Scientist: The target is a SnoaL-like domain-containing protein from Pararhodobacter oceanensis: MTELTREFVDAVGDAFNANDVDAVMAYIDDNIVFDHAAGPEAYGVRFEGAETVRGVFKGLFDKVENVHWKTLDCRIAGDKAYCEYLRTATHKDGTKEEYQSIDIMTFKDGKMVYKDTYYKIRNT

The starting antibody Fv, numbered sequentially along each chain, is: VH: EVQLQQSGAELVKAGASVKLSCPASGLDRNFPFAHWVKQRPEQGLEWIGRIDYVSRITKFDPKFQGKATITADTSSNTAYLQLSSLTSEDTAVYYCARNIIVPRDYWGQGTTLTVSS VL: DIQMTQSSSSFSVSLGDRVTITCKATEDIYNVLAWYQQKPGSAPRLLISGASRLVTGVPSRFSGSGSGKDYTLSITSLQTEDVATYYCQQVRGGHRTFGGGTKLEIK

Modelled complex:
């Protein structure tokens, strides 16, 4: 795959929305870098490598009844996708989350090599 | 072009086992998943399970636990379905399907299995 | 385990009709639902993923909607080639469950 398409980015989203970690990892490069939105650094907290990132996603899917990213918009510029979501989650303990987020995802040869996540902090 | 050329029809006696194959051409050998689906005559579709080609991890519908085994050979890009202790309830068409990176599924033509007493 | 029910096993339809096929899950599936078309003697064909996203190459007269446990597939202006059996499928957690199917038949 030499051109990033909206159809491809939507397929990646489908894997996340199925909450199926193995399907997600099918789209992840071995040397993935994932910058989570919250952390002590300017970039949040950085997770490196497919094994580590799999653990992060599996941890999320294990603690929720469901987490869902509803696409609000998605723009492609070269090898990057800028996707705006309404993210909702129902945790197994009954806690609920709902906020808007942006993922900036960089792809190479049909695999995600960088995932940079930002989200609105809700202070209510 | 992607093609899933499933093995030919099988006539097998009750109590025996059978192994069905689904070689793929035109797909990357690291293509992540193969699924198997059962359809009894004039009945609906039933998902049996899937295999991840890389990790070899499988998932099954509980109904097929102990009945079905799914394996894959990445060097030949072939998925297999083995069914054990065959009964007349196993008489069906068996489809294989492969996911691709884009959102489309690829499906084989189906293999007809007839279980005789 | 999640079960999927399509309450109508068949509909009698006329060309040009608007047809609505329903599918109900036993628990919330959070729009992680696909619709398939199957013609006699052929493998299923994916039409809709994510409850509402039309697959490239599928005619725009097909649409999907729904949320929670309740989902629909709509066909506007039914064509001859749309006469088939339609299955919903939930995909939550990597497990797939088909509905029982809804067959469209010409009056």
């Amino acid at each position: 795959m030499t051109e990033l398409t909206r159809e491809f980015v939507d397929a990646v989203g489908d894997a996340f929305n199925a909450n199926d970690v193995d399907a997600v990892m099918a789209y992840i490069d071995d040397n993935i870098v994932f910058d989570h939105a919250a952390g002590p650094e300017a970039y949040g907290v950085r997770f490196e490598g497919a094994e580590t990132v799999r653990g992060v996603f599996k941890g999320l899917f294990d603690k929720v009844e469901n987490v869902h990213w509803k696409t609000l918009d998605c723009r492609i510029a070269g090898d990057k996708a800028y996707c705006e979501y309404l993210r909702t989650a129902t945790h197994k303990d009954g806690t609920k989350e709902e906020y808007q987020s942006i993922d900036i995802m960089t792809f190479k040869d049909g695999k995600m090599v960088y995932k940079d996540t930002y989200y609105k902090i809700r202070n209510t | 072009e992607v093609q899933l050329q499933q093995s030919g029809a099988e006539l097998v006696k009750a109590g025996a086992s059978v192994k069905l194959s689904c070689p793929a051409s035109g797909l990357d050998r690291n293509f992540p998943f193969a699924h198997w689906v059962k359809q009894r005559p004039e009945q609906g579709l039933e998902w049996i399970g899937r295999i991840d080609y890389v990790s070899r991890i499988t998932k099954f519908d509980p109904k097929f636990q102990g009945k079905a085994t799914i394996t894959a050979d990445t060097s030949s890009n072939t998925a297999y379905l083995q069914l054990s202790s065959l009964t007349s309830e196993d008489t069906a068409v068996y489809y294989c399907a492969r996911n691709i990176i884009v959102p489309r599924d690829y499906w084989g033509q189906g293999t007809t299995l007839t279980v005789s007493s | 385990d999640i079960q999927m029910t399509q309450s109508s096993s068949s509909f009698s339809v006329s060309l040009g009709d608007r047809v609505t096929i329903t599918c109900k899950a036993t628990e919330d599936i959070y729009n992680v639902l696909a619709w398939y078309q199957q013609k006699p003697g052929s493998a299923p064909r994916l039409l809709i993923s994510g409850a509402s996203r039309l697959v490239t190459g599928v005619p725009s007269r097909f649409s999907g909607s729904g949320s929670g446990k309740d989902y629909t597939l709509s066909i506007t202006s039914l064509q001859t080639e749309d006469v088939a059996t339609y299955y919903c499928q939930q995909v939550r957690g990597g497990h797939r469950t088909f509905g029982g199917g809804t067959k469209l038949e010409i009056k």

Where does it sit?

Colleague: On a largely helical, acidic surface. The heavy chain covers target Phe8, Ala23, Ala26 and Tyr27, with heavy Arg50 pairing with Asp20 and Asp22. The light chain runs from Glu7 past Ala18 to the strand carrying Glu65. All structures and binding effects here come from computation, not measurement.

Scientist: What happens with heavy I101L and light Y30R/G94N?

Colleague: Heavy Ile101, in CDR-H3, packs against target Phe8 and Tyr27. Light Tyr30, in CDR-L1, hydrogen-bonds to Glu65 and His68, while light Gly94, in CDR-L3, grazes Ala18 and Asp20. Predicted affinity is much lower. The variant cannot be placed reliably, so the cause is unclear.

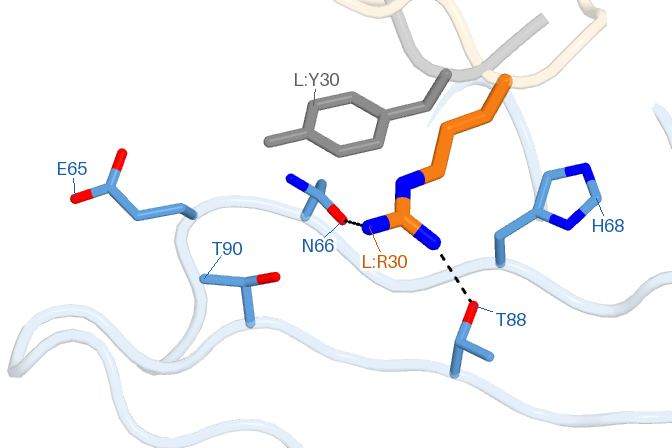
Light Y30R near target Glu65, Asn66 and His68, with the old side chain gray, the new orange and the target blue. Here and below, any dashes link polar atoms that lie close in one sampled model; the description keeps to bonds found in a majority of the models.

Scientist: And heavy I101F with light V32Y?

Colleague: Both enlarge hydrophobic contact residues: light Val32, in CDR-L1, rests on target Ala18. This is expected to be a far weaker binder, with no dependable placement. The rings may be too bulky.

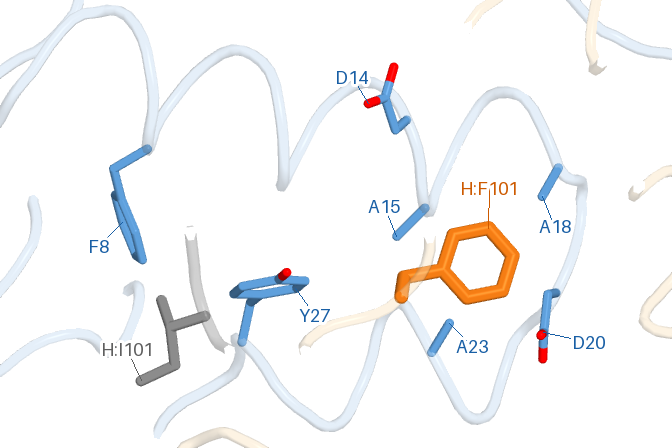
Heavy I101F overlaid on the starting pose, near target Phe8 and Tyr27.

Scientist: What about heavy F33G with light Y30K/R53K?

Colleague: Besides light Tyr30, this replaces heavy Phe33, lying against target Asp22 and Ala23 from CDR-H1, and light Arg53, salt-bridged to Asp10 and Asp14 from CDR-L2. Predicted affinity falls sharply, and the pose is uncertain. Removing both aromatic rings could cost packing.

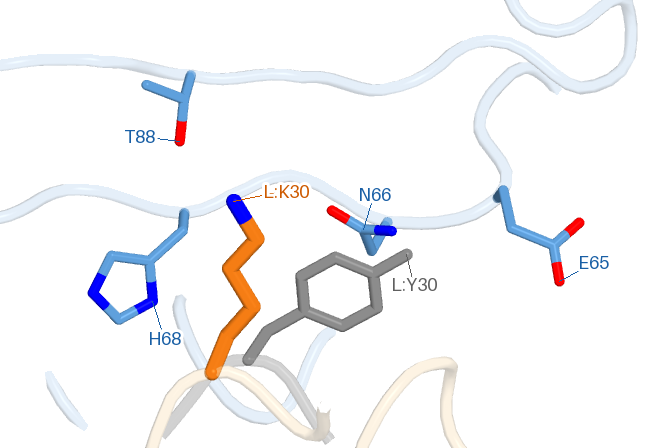
Light Y30K beside target Glu65, Asn66 and His68.

Scientist: Heavy R104K with light S49D?

Colleague: Heavy Arg104, in CDR-H3, only brushes target Glu7, as light framework Ser49 does Asp14. The variant is expected to bind more weakly. Neither replacement keeps a contact, the antibody shifts, and light Tyr30 loses its hydrogen bonds. The new aspartate may repel Asp14.

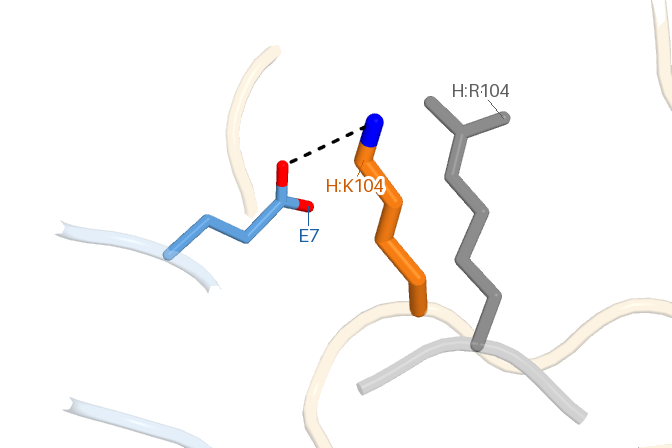
Heavy R104K near target Glu7.

Scientist: How does heavy F33W/I101L fare?

Colleague: Phe33 covers target Asp22 and Ala23, and Ile101 supplements its packing with a backbone hydrogen bond to Tyr27. Predicted affinity is lower. Tryptophan keeps its neighbors and adds Ala26, but leucine loses hold of the target, suggesting that isoleucine's branching matters.

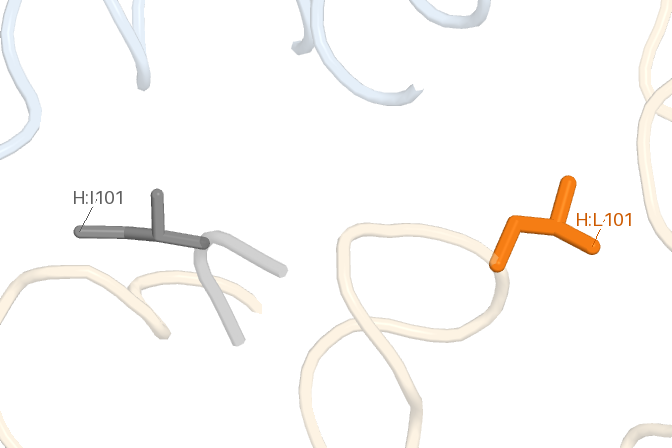
Heavy I101L, with the old binder overlaid on the new pose and no target residue close enough to draw.

Scientist: What of light R53E/G94R?

Colleague: Arg53 bridges target Asp10 and Asp14, and Gly94 sits at the edge of Asp20. A much weaker binder is expected, and no convincing pose emerges. Glutamate facing two aspartates probably turns attraction into repulsion, though the new arginine may contribute.

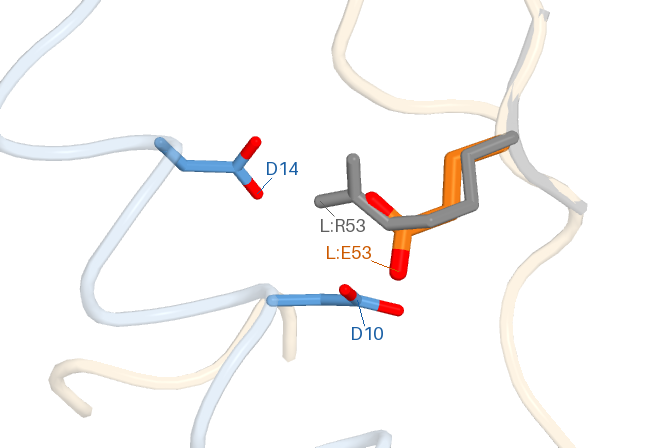
Light R53E overlaid on the starting pose, facing target Asp10 and Asp14.

Scientist: And light V55Q/G94S?

Colleague: Val55, in CDR-L2, has no lasting target contact, and Gly94 has little. Predicted affinity is far lower, with the placement unresolved. Contacts don't explain this; perhaps CDR-L3 needs glycine's backbone freedom.

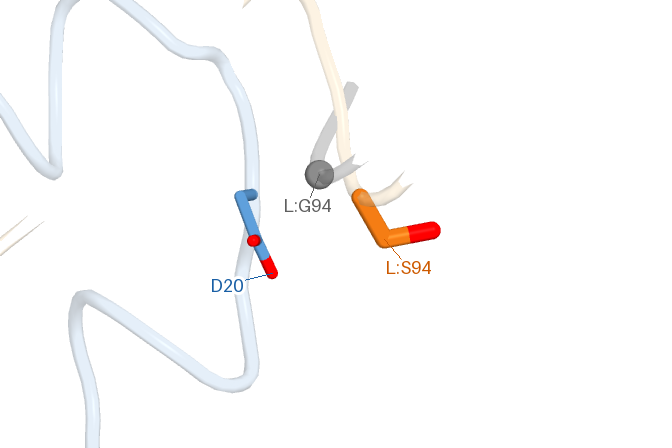
Light G94S near target Asp20.

Scientist: Heavy F33Y/I101E with light R92M?

Colleague: This alters both heavy-chain packing residues, plus light Arg92 in CDR-L3, which hydrogen-bonds to target Glu65's backbone. Expected binding is much weaker, without a trustworthy pose. A charge against Phe8 and Tyr27 is plausibly costly, and methionine cannot donate arginine's side-chain hydrogen bonds.

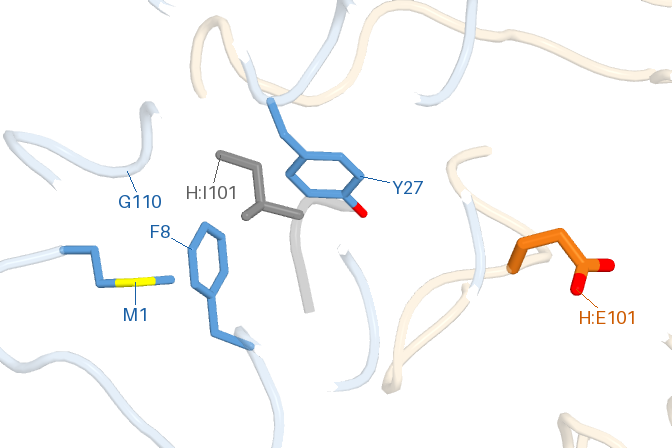
Heavy I101E overlaid on the starting pose, near target Phe8 and Tyr27.

Scientist: What about heavy P32R with light Y30S?

Colleague: Heavy Pro32, in CDR-H1, rests on target Ala26, and light Tyr30 spans Glu65, Asn66 and His68. Predicted affinity is higher, making this the current lead. Arginine retains the Ala26 contact, joined by heavy Ile100, while serine hydrogen-bonds to Asn66 and touches His68. The added packing may help, but neither substitution is isolated.

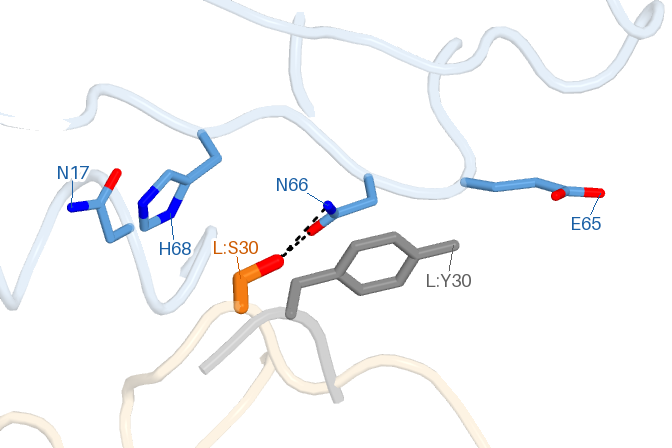
Light Y30S beside target Glu65, Asn66 and His68.

Scientist: From there, heavy F33R/D52A/P103W?

Colleague: Phe33 packs against target Asp22, Asp52 in CDR-H2 puts a like charge near it, and Pro103 in CDR-H3 meets Glu7. The variant is expected to be a far weaker binder, and its position is uncertain. Any electrostatic relief may be outweighed by losing the phenyl ring or the proline's loop constraint.

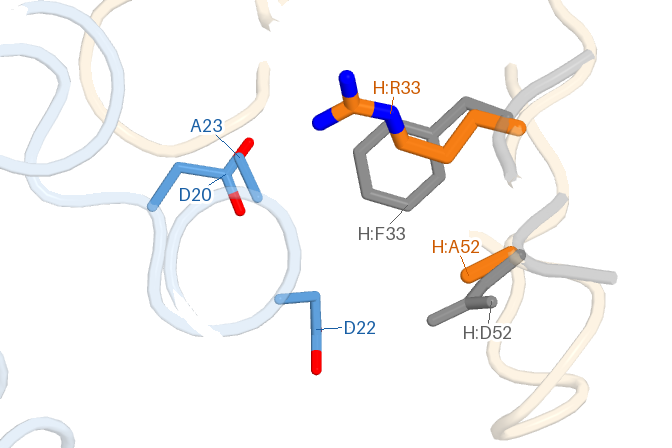
Heavy F33R/D52A overlaid on the current lead's pose, near target Asp20, Asp22 and Ala23.

Scientist: And light S30F/V91T/G93R?

Colleague: Ser30 hydrogen-bonds to target Asn66. In CDR-L3, Val91 skims Ala18 and Gly93 bonds to it backbone to backbone. Predicted affinity rises, and this becomes the current lead. Phenylalanine packs against Glu65 and Asn66, while threonine remains peripheral. Arg93 keeps the backbone bond and adds hydrogen bonds to Asn19 and the backbones of Phe61, Val64 and Glu65. Light Ser49 and Thr56 gain bonds to Asp14 and Glu7, respectively, though heavy Ile100 loses its packing. Arginine's network seems the likeliest contributor among the substitutions.

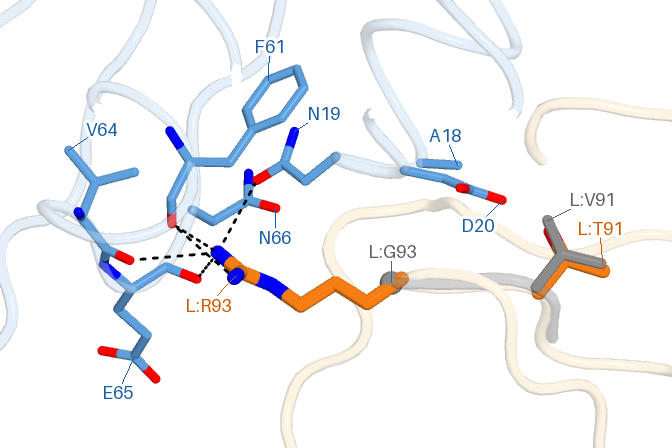
Light G93R/V91T among target Ala18, Asn19, Phe61, Val64 and Glu65.

Scientist: How about heavy N30T with light R92T?

Colleague: Heavy Asn30, in CDR-H1, grazes target Lys111; light Arg92 now hydrogen-bonds to Asn66 as well as Glu65's backbone. A weaker binder is expected. Both threonines make only glancing contact, and heavy Ile100 regains packing as heavy Ile101 loses Phe8. Threonine is probably too short to replace arginine's bonds.

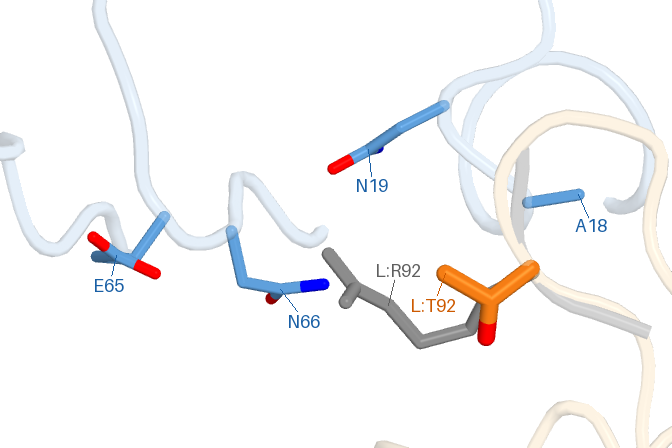
Light R92T near target Ala18, Glu65 and Asn66.

Scientist: Heavy I57V with light R92P?

Colleague: Heavy Ile57, in CDR-H2, just reaches target Asp22, and light Arg92 again holds Glu65 and Asn66. Predicted affinity drops steeply. Valine makes no consistent contact, proline merely brushes Ala18, and the bonds from light Ser49 and Thr56 disappear. Proline donates no hydrogen bonds and may also distort the loop.

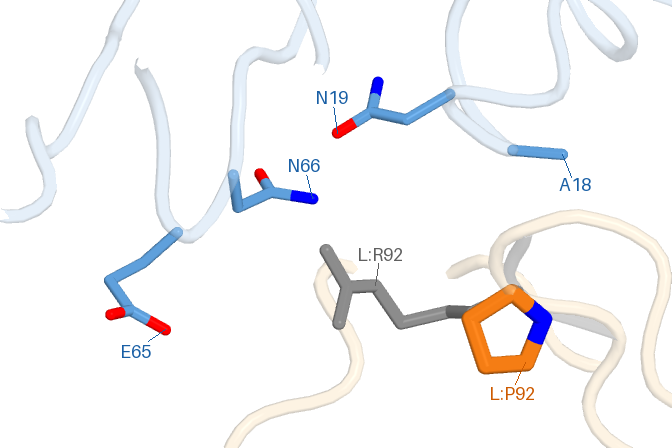
Light R92P near target Ala18, Glu65 and Asn66.

Scientist: What does heavy F33K/R104K do?

Colleague: Phe33 still covers target Asp22 and Ala23, with Arg104 on the fringe of Glu7. It is expected to bind far more weakly. Lys33 touches Ala23 and bonds to Asp22's backbone, and heavy Arg50 gains a salt bridge to Asp22. But Lys104 loses contact, and light Arg53 loses its Asp10 bridge. New polar contacts apparently do not compensate.

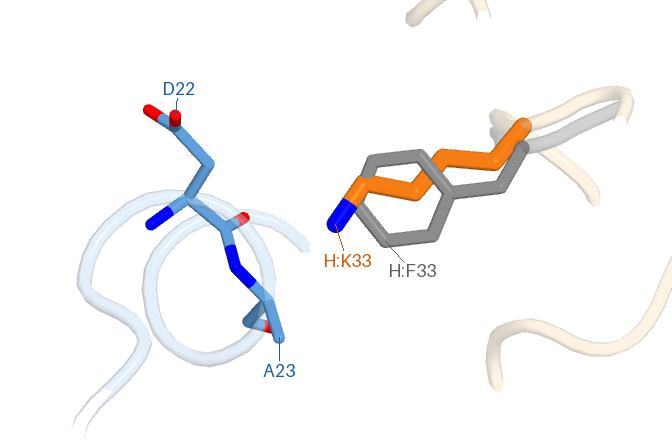
Heavy F33K against target Asp22 and Ala23.

Scientist: And heavy I101L/V102T with light R93M?

Colleague: Heavy Ile101 packs against target Phe8 and Tyr27, neighboring Val102 against Glu7, and light Arg93 ties Asn19 to the segment from Phe61 to Glu65. Predicted affinity is much lower. Leucine and threonine scarcely reach the target. Methionine keeps the Ala18 backbone bond and Asn19 packing but loses the other hydrogen bonds, so both chains probably loosen.

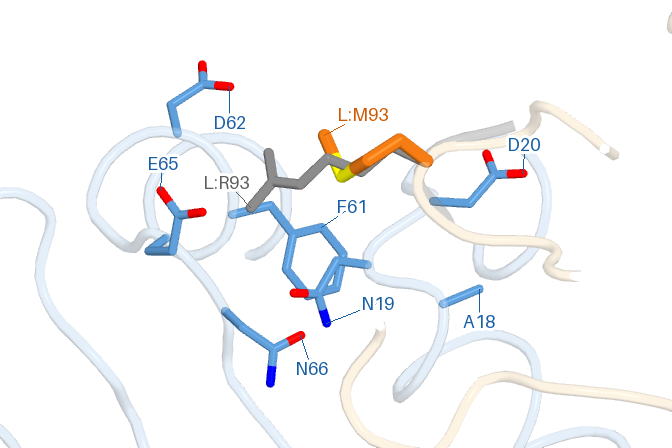
Light R93M near target Ala18, Asn19, Phe61 and Glu65.

Scientist: Which design comes out best?

Colleague: The one carrying heavy P32R and light Y30F/V91T/G93R. Its interface is confidently modelled, and its predicted affinity is far above the start's: VH: EVQLQQSGAELVKAGASVKLSCPASGLDRNFRFAHWVKQRPEQGLEWIGRIDYVSRITKFDPKFQGKATITADTSSNTAYLQLSSLTSEDTAVYYCARNIIVPRDYWGQGTTLTVSS VL: DIQMTQSSSSFSVSLGDRVTITCKATEDIFNVLAWYQQKPGSAPRLLISGASRLVTGVPSRFSGSGSGKDYTLSITSLQTEDVATYYCQQTRRGHRTFGGGTKLEIK

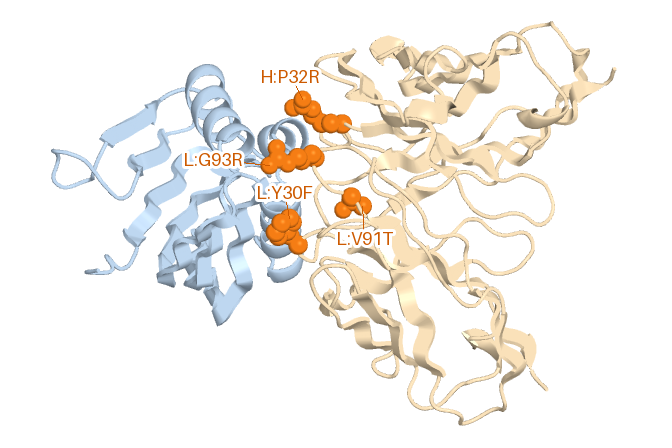
The final complex, with the target pale blue, the binder pale orange and side chains differing from the start as orange spheres.

Scientist: So what does this target want?

Colleague: The predictions favor hydrophobic packing from the heavy chain: isoleucine at 101 against target Phe8 and Tyr27, phenylalanine at 33 over Asp22 and Ala23, and valine and proline at 102 and 103 beside Glu7. They favor arginines at heavy 50 and light 53 for the aspartates, and at light 92 and 93 for hydrogen bonds around Asn19, Glu65 and Asn66. Light 30 accommodates serine or phenylalanine.

They argue against acidic residues facing Asp10 and Asp14, reshaping heavy Ile101, replacing light Gly94, or giving up those long hydrogen-bond donors. Because the substitutions come in combinations, each preference remains an inference.